User: What surface does this minibinder cover on its target, a GreA/GreB C-terminal domain-containing transcription elongation factor from Candidatus Hydrogenedentes?

Target: MSTRQIVVTERDCETLHKRIELLTGGVDEDSWSSVRRLNEELNHATILHGEPVPDDVVTMNSSLILQDTQTHRERLCTLVYPGFLSGAPDHISVLSPLGTALLGSRVGETLVYEKDGGERRAVVVDIVYQPEAEGHAFL

Starting binder: SSLEEYREMARLILDAFKKLIENKGDEELENKIEEVEELVENAESEEDFEIIEELIIELYRAIKRALAQ

The two are predicted to dock like this:
């Protein structure tokens, strides 16, 4: 996976670190490939320190329309923190390959992520709900 | 429960939709949002929410068309 420049709020970055620590107990966090993948993205992210969040950036708890580039099927997805264990296909954990690719991406961006041992591609069609735009950043 | 998480997210999305069209005077879209809100409150399964999410996408598209006028 190529290193890309993503935009992440300071709040999301801090909350992600806390949630990962709770999930792993703080032990050997980087031994988990999902955590290592996310941390690599965060290490290269542009962090917004109180600046306005662009309304086309996917943040934690954003809901968005995602289109598979091969089938053109669209679905509503919500990017969620680690520990969501509902099994719901439309709640995408930030620790999943797709979730890590979604964080900090922009409307119109084609995402490349690993699924079932192969490469998949999807487009962020639009953000339907961004907590920061609605004043709900506390989700 | 996971069901309540789906319900709360759907409520937030539909509230945002109401704000998007609050000055358009589009009674049909207003009624559609309210119909989906009722479905959200009565939903009893994740399968119900799968249907609701498809309706949310349709509704969002109708709203975007109305805003583009």
């Amino acid at each position: 996976m190529s290193t890309r420049q993503i935009v992440v709020t300071e709040r999301d970055c801090e909350t992600l670190h806390k949630r990962i620590e709770l999930l792993t107990g703080g032990v050997d966090e980087d031994s988990w490939s999902s955590v290592r993948r996310l941390n690599e993205e965060l290490n290269h992210a542009t962090i917004l320190h109180g600046e306005p969040v662009p309304d086309d950036v996917v943040t934690m708890n954003s809901s968005l329309i995602l289109q598979d580039t091969q089938t053109h099927r669209e679905r509503l997805c919500t990017l969620v923190y680690p520990g969501f264990l509902s099994g719901a296909p439309d709640h995408i954990s930030v620790l999943s390959p797709l979730g890590t690719a979604l964080l900090g991406s922009r409307v119109g961006e084609t995402l490349v992520y690993e699924k079932d041992g192969g490469e998949r591609r999807a487009v962020v069609v639009d953000i339907v709900y961004q907590p920061e735009a609605e004043g709900h950043a506390f989700l | 429960s996971s069901l309540e998480e789906y319900r709360e997210m759907a409520r937030l999305i539909l509230d945002a939709f109401k704000k998007l069209i609050e000055n358009k005077g589009d009674e049909e879209l207003e009624n559609k949002i309210e119909e989906v809100e009722e479905l959200v409150e009565n939903a009893e399964s994740e399968e119900d929410f799968e249907i609701i999410e498809e309706l949310i996408i349709e509704l969002y598209r109708a709203i975007k068309r109305a805003l583009a006028q």

Advisor: Its first and third helices cover several strands and neighboring loops. The target offers a hydrophobic patch of Ile65, Leu76, Val128 and Tyr129, bordered by acidic Glu74, Asp90, Asp126 and Glu134. Every structure and binding effect described here is computed, not measured. Each design modifies the template, meaning the best binder so far.

User: What happens on changing phenylalanine 17 to histidine and glutamate 46 to tyrosine?

Advisor: The design underperforms in silico, so the starting binder remains the template. Its Phe17 rests against target Val128, while its Glu46 has no consistent partner. The variant cannot be placed reliably on the target, leaving the cause unclear.

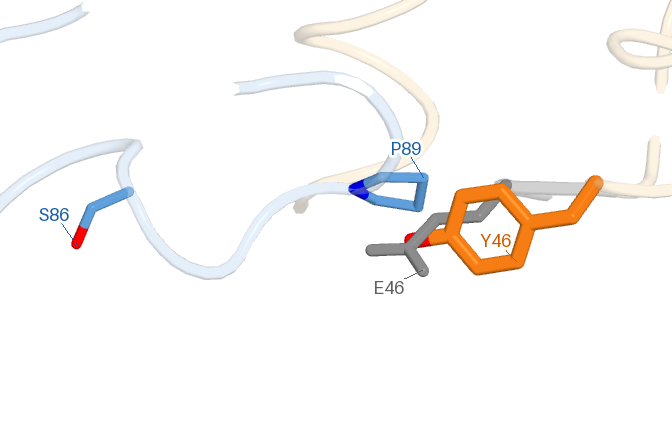
Glutamate 46 to tyrosine, with the old side chain gray, the new one orange, and target Ser86 and Pro89 blue. Throughout, dashed lines are the polar contacts of just the one model drawn; the text counts only contacts that most of the models share.

User: And glutamate 53 to alanine?

Advisor: The modelled interaction gets much stronger, and this becomes the template. Glu53, on the binder's third helix, touches target Leu76 but brings a negative charge near target Asp90. Alanine keeps the leucine contact without the charge, so relief of repulsion is the likely explanation.

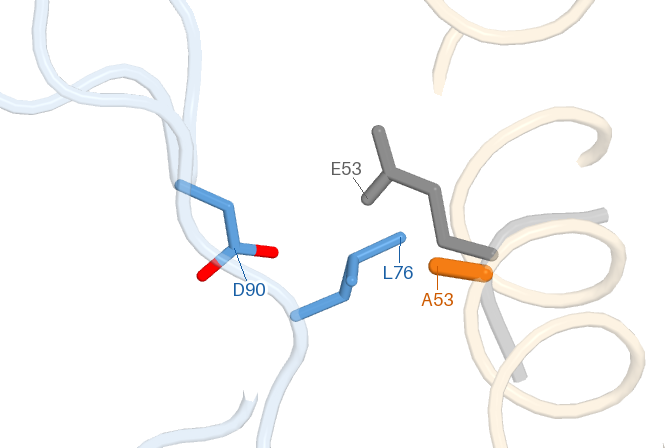
Glutamate 53 to alanine, beside target Leu76 and Asp90.

User: What about methionine 9 to arginine?

Advisor: The calculation favors it, and it is carried forward. Like methionine, this first-helix arginine lies against target Thr78 and Tyr129, but it adds hydrogen bonds to target Ser63 and the backbone of Asn61. Binder Ile13 also gains contact with target Leu76. A long side chain with a hydrogen-donating tip seems suited to this partly polar spot.

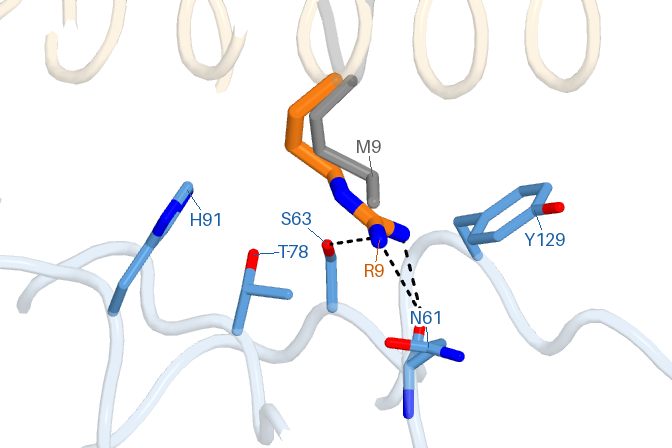
Methionine 9 to arginine, among target Asn61, Ser63, Thr78 and Tyr129.

User: How does glutamate 46 to arginine fare?

Advisor: It performs about the same in silico and is not kept. Arginine reaches from the third helix to hydrogen-bond with the backbone of target Gly87, where glutamate has no lasting contact. An exposed bond may gain little over bonding to water.

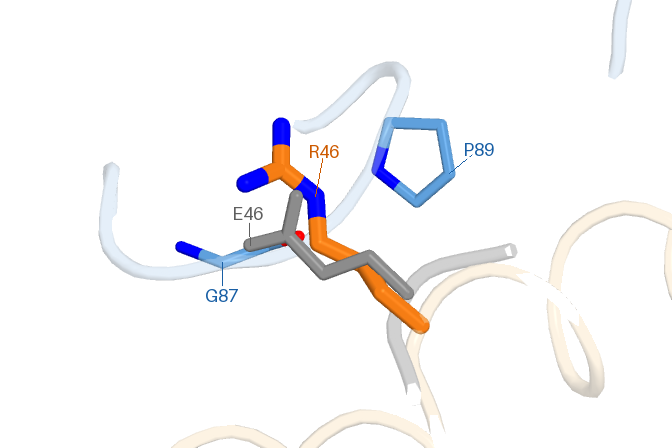
Glutamate 46 to arginine, near target Gly87 and Pro89.

User: What about tyrosine 6 to asparagine with isoleucine 57 to threonine?

Advisor: The pair is strongly disfavored by the calculation, and the template stands. Binder Tyr6 ordinarily meets target Ala88 and Asp90, while binder Ile57 covers target Ile65, Arg75 and Leu76. With the smaller, polar replacements, no dependable arrangement of the complex emerges. Lost packing is plausible, though neither substitution can be singled out.

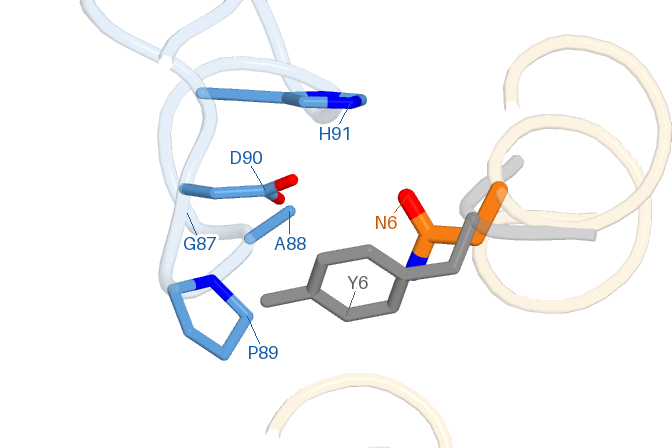
Tyrosine 6 to asparagine, alongside the target stretch from Gly87 to His91.

User: And serine 2 to alanine with tyrosine 60 to histidine?

Advisor: This design outperforms the template in silico and replaces it. Binder residue 2 only grazes the target, at Ser86 before and Leu85 afterward. Binder His60 preserves tyrosine's packing against target Ile65, Asp126 and Val128, along with its hydrogen bond to Asp126. Such similar contacts explain neither the gain nor which substitution supplies it.

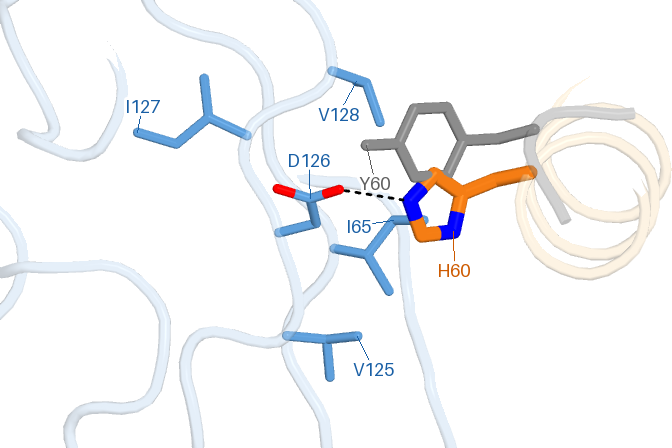
Tyrosine 60 to histidine, with target Ile65, Asp126 and Val128.

User: What follows from glutamate 46 to valine and isoleucine 51 to aspartate?

Advisor: The modelled interaction gets stronger, so both join the template. Neither third-helix position holds a steady contact with the target, before or after. Elsewhere, binder Tyr6 gains packing and a hydrogen bond with target Asp90. The benefit may therefore be indirect, perhaps through how the helices sit, and belongs to the pair.

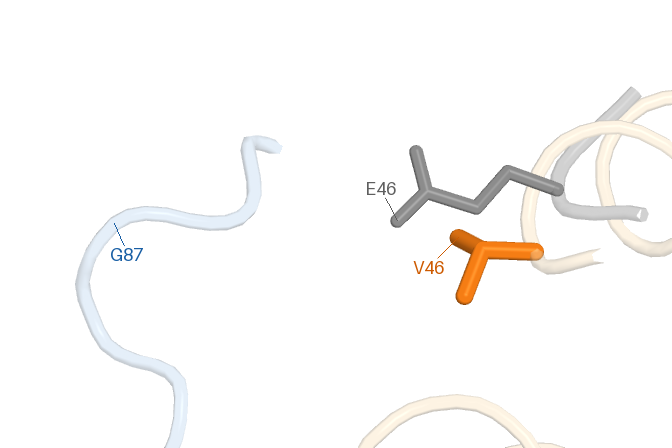
Glutamate 46 to valine, shown with target Gly87.

User: How about leucine 12 to methionine with alanine 53 to leucine?

Advisor: The calculation disfavors this design, and neither substitution is retained. Binder residue 12 stays on target Tyr129 but trades Leu139 for His136. Binder Leu53 merely brushes target Leu76 and Asp90, whereas alanine sits against Leu76. Binder Arg9 also loses its bond to target Ser63, suggesting that the new shapes disturb the wider fit.

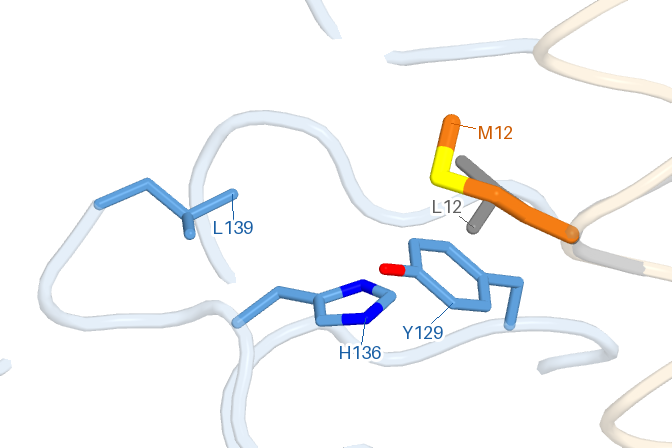
Leucine 12 to methionine, among target Tyr129, His136 and Leu139.

User: What does phenylalanine 17 to glutamate do?

Advisor: The modelled interaction is essentially unchanged, and the template keeps phenylalanine. Its ring lies on target Val128, which glutamate hardly reaches, while binder Ala16 gains packing against target Glu134. Either that compensates or the ring contributes little.

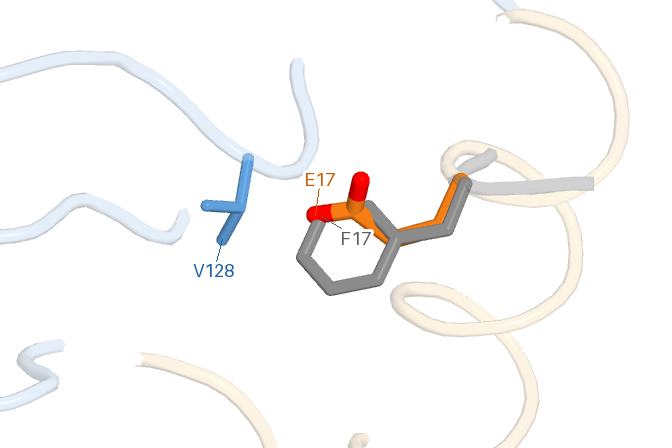
Phenylalanine 17 to glutamate, next to target Val128.

User: And glutamate 54 to methionine with isoleucine 56 to proline?

Advisor: The design underperforms by a wide margin in silico and is dropped. Binder Met54 skims target Glu74, where glutamate has no stable contact, and Pro56 meets target Leu76 as isoleucine does. However, binder Tyr6 loses target His91, and binder Ala53 loses target Leu76. Proline lacks the backbone hydrogen that a helix relies on and may distort the third helix, although its effect is not isolated.

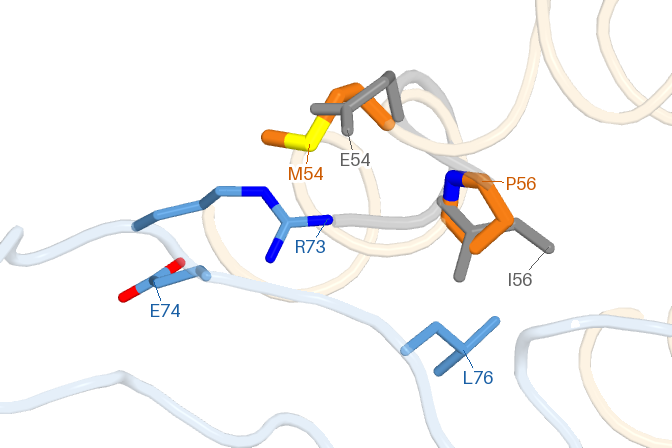
Isoleucine 56 to proline and glutamate 54 to methionine, with target Arg73, Glu74 and Leu76.

User: What about alanine 16 to isoleucine?

Advisor: The calculation has no real preference, so alanine stays. It makes only glancing contact with target Val128 and Glu134, while isoleucine settles against Tyr129 and Glu134. Binder Arg9 gains a hydrogen bond to target Asn61, but binder Ile13 loses target Ser63. These shifts may cancel.

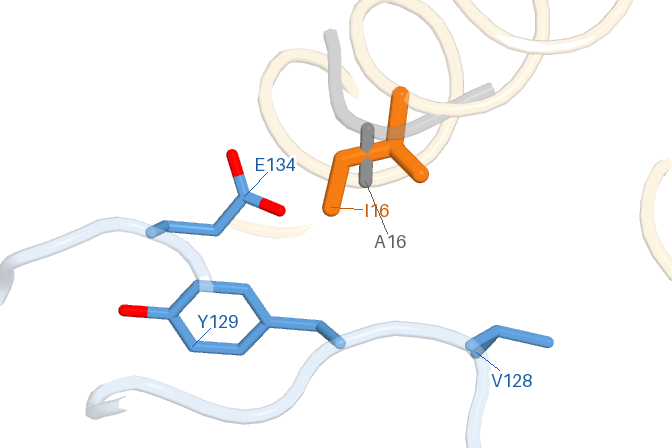
Alanine 16 to isoleucine, beside target Val128, Tyr129 and Glu134.

User: How does arginine 61 to lysine compare?

Advisor: It comes out about level in silico, leaving the template as it is. Either binder residue forms a salt bridge with target Glu74, suggesting that both positive groups serve. Binder Arg9 loses its bond to target Ser63 without evident cost.

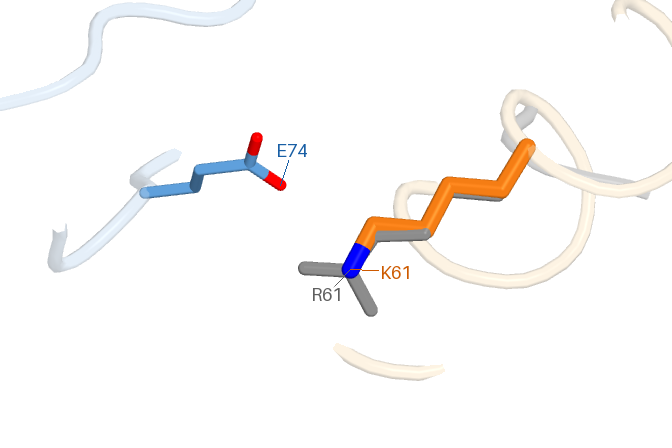
Arginine 61 to lysine, opposite target Glu74.

User: What happens with alanine 53 to glutamate and histidine 60 to tyrosine?

Advisor: The modelled interaction gets weaker, so both reversions are discarded. Binder Tyr60 makes the same contacts as histidine, while Glu53 still touches target Leu76 but again approaches target Asp90. Binder Tyr6 loses its hold on that aspartate, and binder Glu5 loses target Phe84. Renewed repulsion fits the earlier result at position 53, though position 60 may contribute.

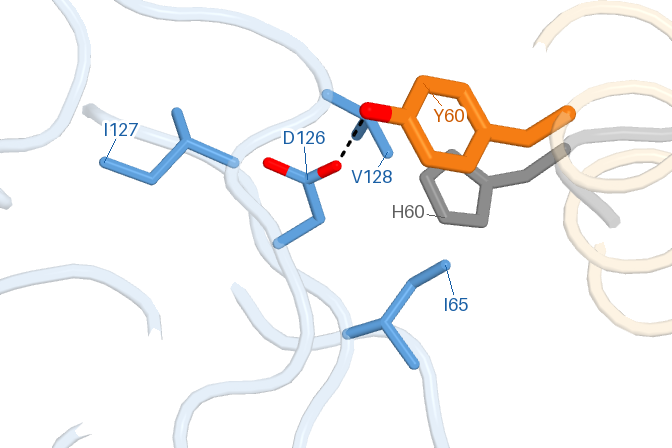
Histidine 60 to tyrosine, with target Ile65, Asp126 and Val128.

User: And isoleucine 56 to asparagine with lysine 64 to arginine?

Advisor: This pair underperforms in silico and is not adopted. Binder Arg64 maintains lysine's salt bridge to target Asp126, but Asn56 gives up most of isoleucine's contact with target Leu76. Binder Tyr6 also disengages from target Asp90. A polar amide is a poor partner for leucine, making position 56 the likelier, though unproven, cause.

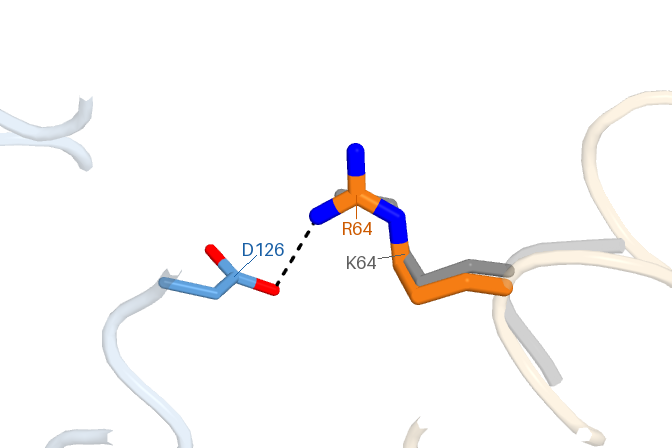
Lysine 64 to arginine, near target Asp126.

User: What about tyrosine 6 to leucine with arginine 9 to tyrosine?

Advisor: The combination is disfavored by the calculation, and the template holds. Binder Leu6 touches target Ala88, abandoning tyrosine's contacts with Asp90 and His91. Binder Tyr9 bonds to target Asn61 and lies against Thr78, His91 and Tyr129, but lacks arginine's bonds to Ser63 and the Asn61 backbone. Binder Glu5 shifts from target Phe84 to His91, and binder Val46 reaches target Pro89. The new packing apparently cannot replace what is lost.

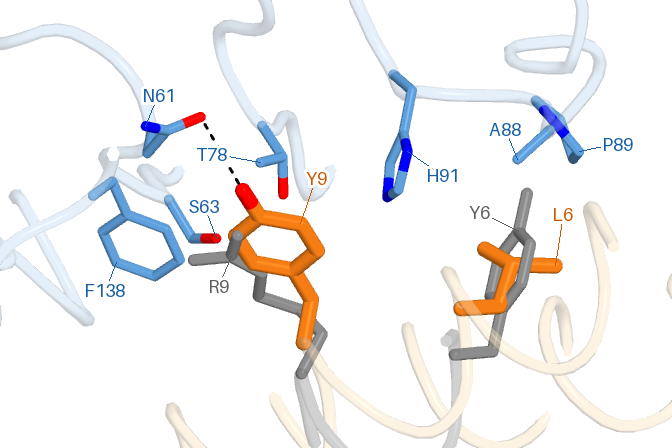
Arginine 9 to tyrosine and tyrosine 6 to leucine, among target Asn61, Ser63, Thr78, Ala88 and His91.

User: How do arginine 9 to glutamine and lysine 64 to tyrosine fare?

Advisor: The modelled interaction gets much weaker, and neither is kept. Binder Gln9 retains the bonds to target Ser63 and the Asn61 backbone, but leans on Thr78 instead of Tyr129. Binder Tyr64 replaces the salt bridge to target Asp126 with a hydrogen bond. Meanwhile, binder Tyr6 leaves target Asp90 for the backbone of Pro89. Removing two positive charges facing an acidic surface may be costly even when hydrogen bonds survive.

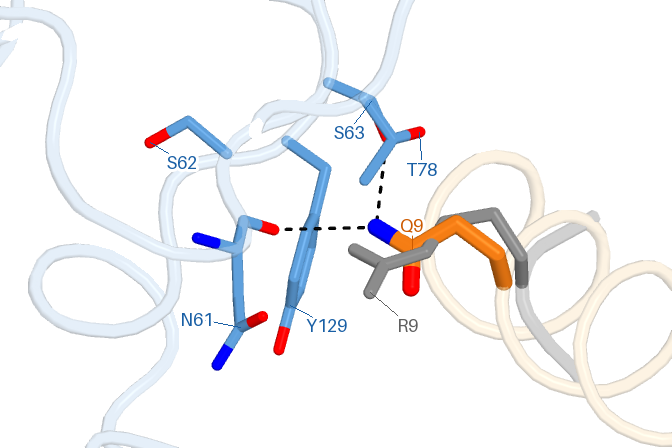
Arginine 9 to glutamine, with target Asn61, Ser63, Thr78 and Tyr129.

User: And lysine 19 to arginine?

Advisor: The calculation finds little difference, so the template keeps lysine. Both side chains form a salt bridge from the first helix to target Glu134, which probably explains the tie.

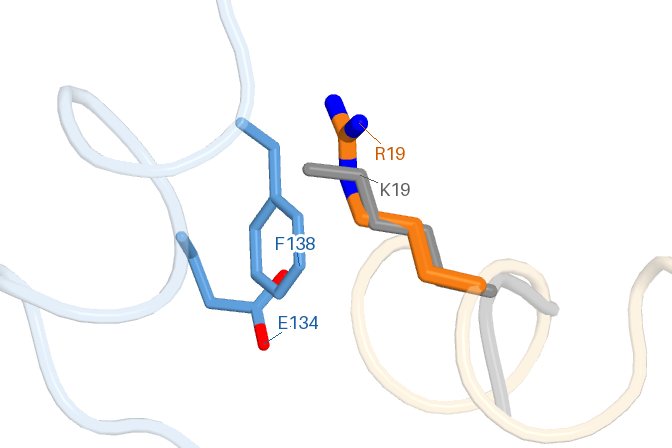
Lysine 19 to arginine, beside target Glu134 and Phe138.

User: Which design is best overall?

Advisor: The predictions favor this sequence: SALEEYRERARLILDAFKKLIENKGDEELENKIEEVEELVENAESVEDFEDIAELIIELHRAIKRALAQ

It carries serine 2 to alanine, methionine 9 to arginine, glutamate 46 to valine, isoleucine 51 to aspartate, glutamate 53 to alanine and tyrosine 60 to histidine. It far outperforms the starting binder in silico, and its interface is predicted with confidence.

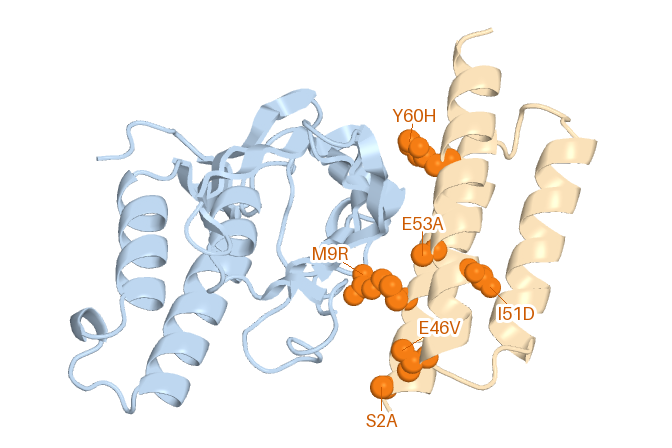
The whole final complex, with the target pale blue, the binder pale orange, and side chains that differ from the start as orange spheres.

User: So what does this target want from a binder?

Advisor: The predictions favor a hydrophobic center with positive charges around it. Binder Leu12, Ile13, Ala53, Ile56 and Ile57 cover the target's nonpolar patch, while binder Lys19, Arg61 and Lys64 pair with target Glu134, Glu74 and Asp126, respectively. Lysine and arginine appear interchangeable at positions 19 and 61.

The clearest preferences, each from a single substitution, are small, uncharged alanine at binder position 53 and arginine at position 9, reaching target Asn61 and Ser63. Rings that can hydrogen-bond also appear suitable, with binder Tyr6 meeting target Asp90 and binder His60 meeting target Asp126, although that evidence comes from paired substitutions. Binder positions 16 and 17 show some tolerance, and Val46 with Asp51 is favored despite making no steady contact.

The calculations argue against a negative charge at binder position 53. Less directly, they discourage proline within the third helix, small polar replacements at positions 56 and 57, and removing the positive charges at positions 9 and 64 together.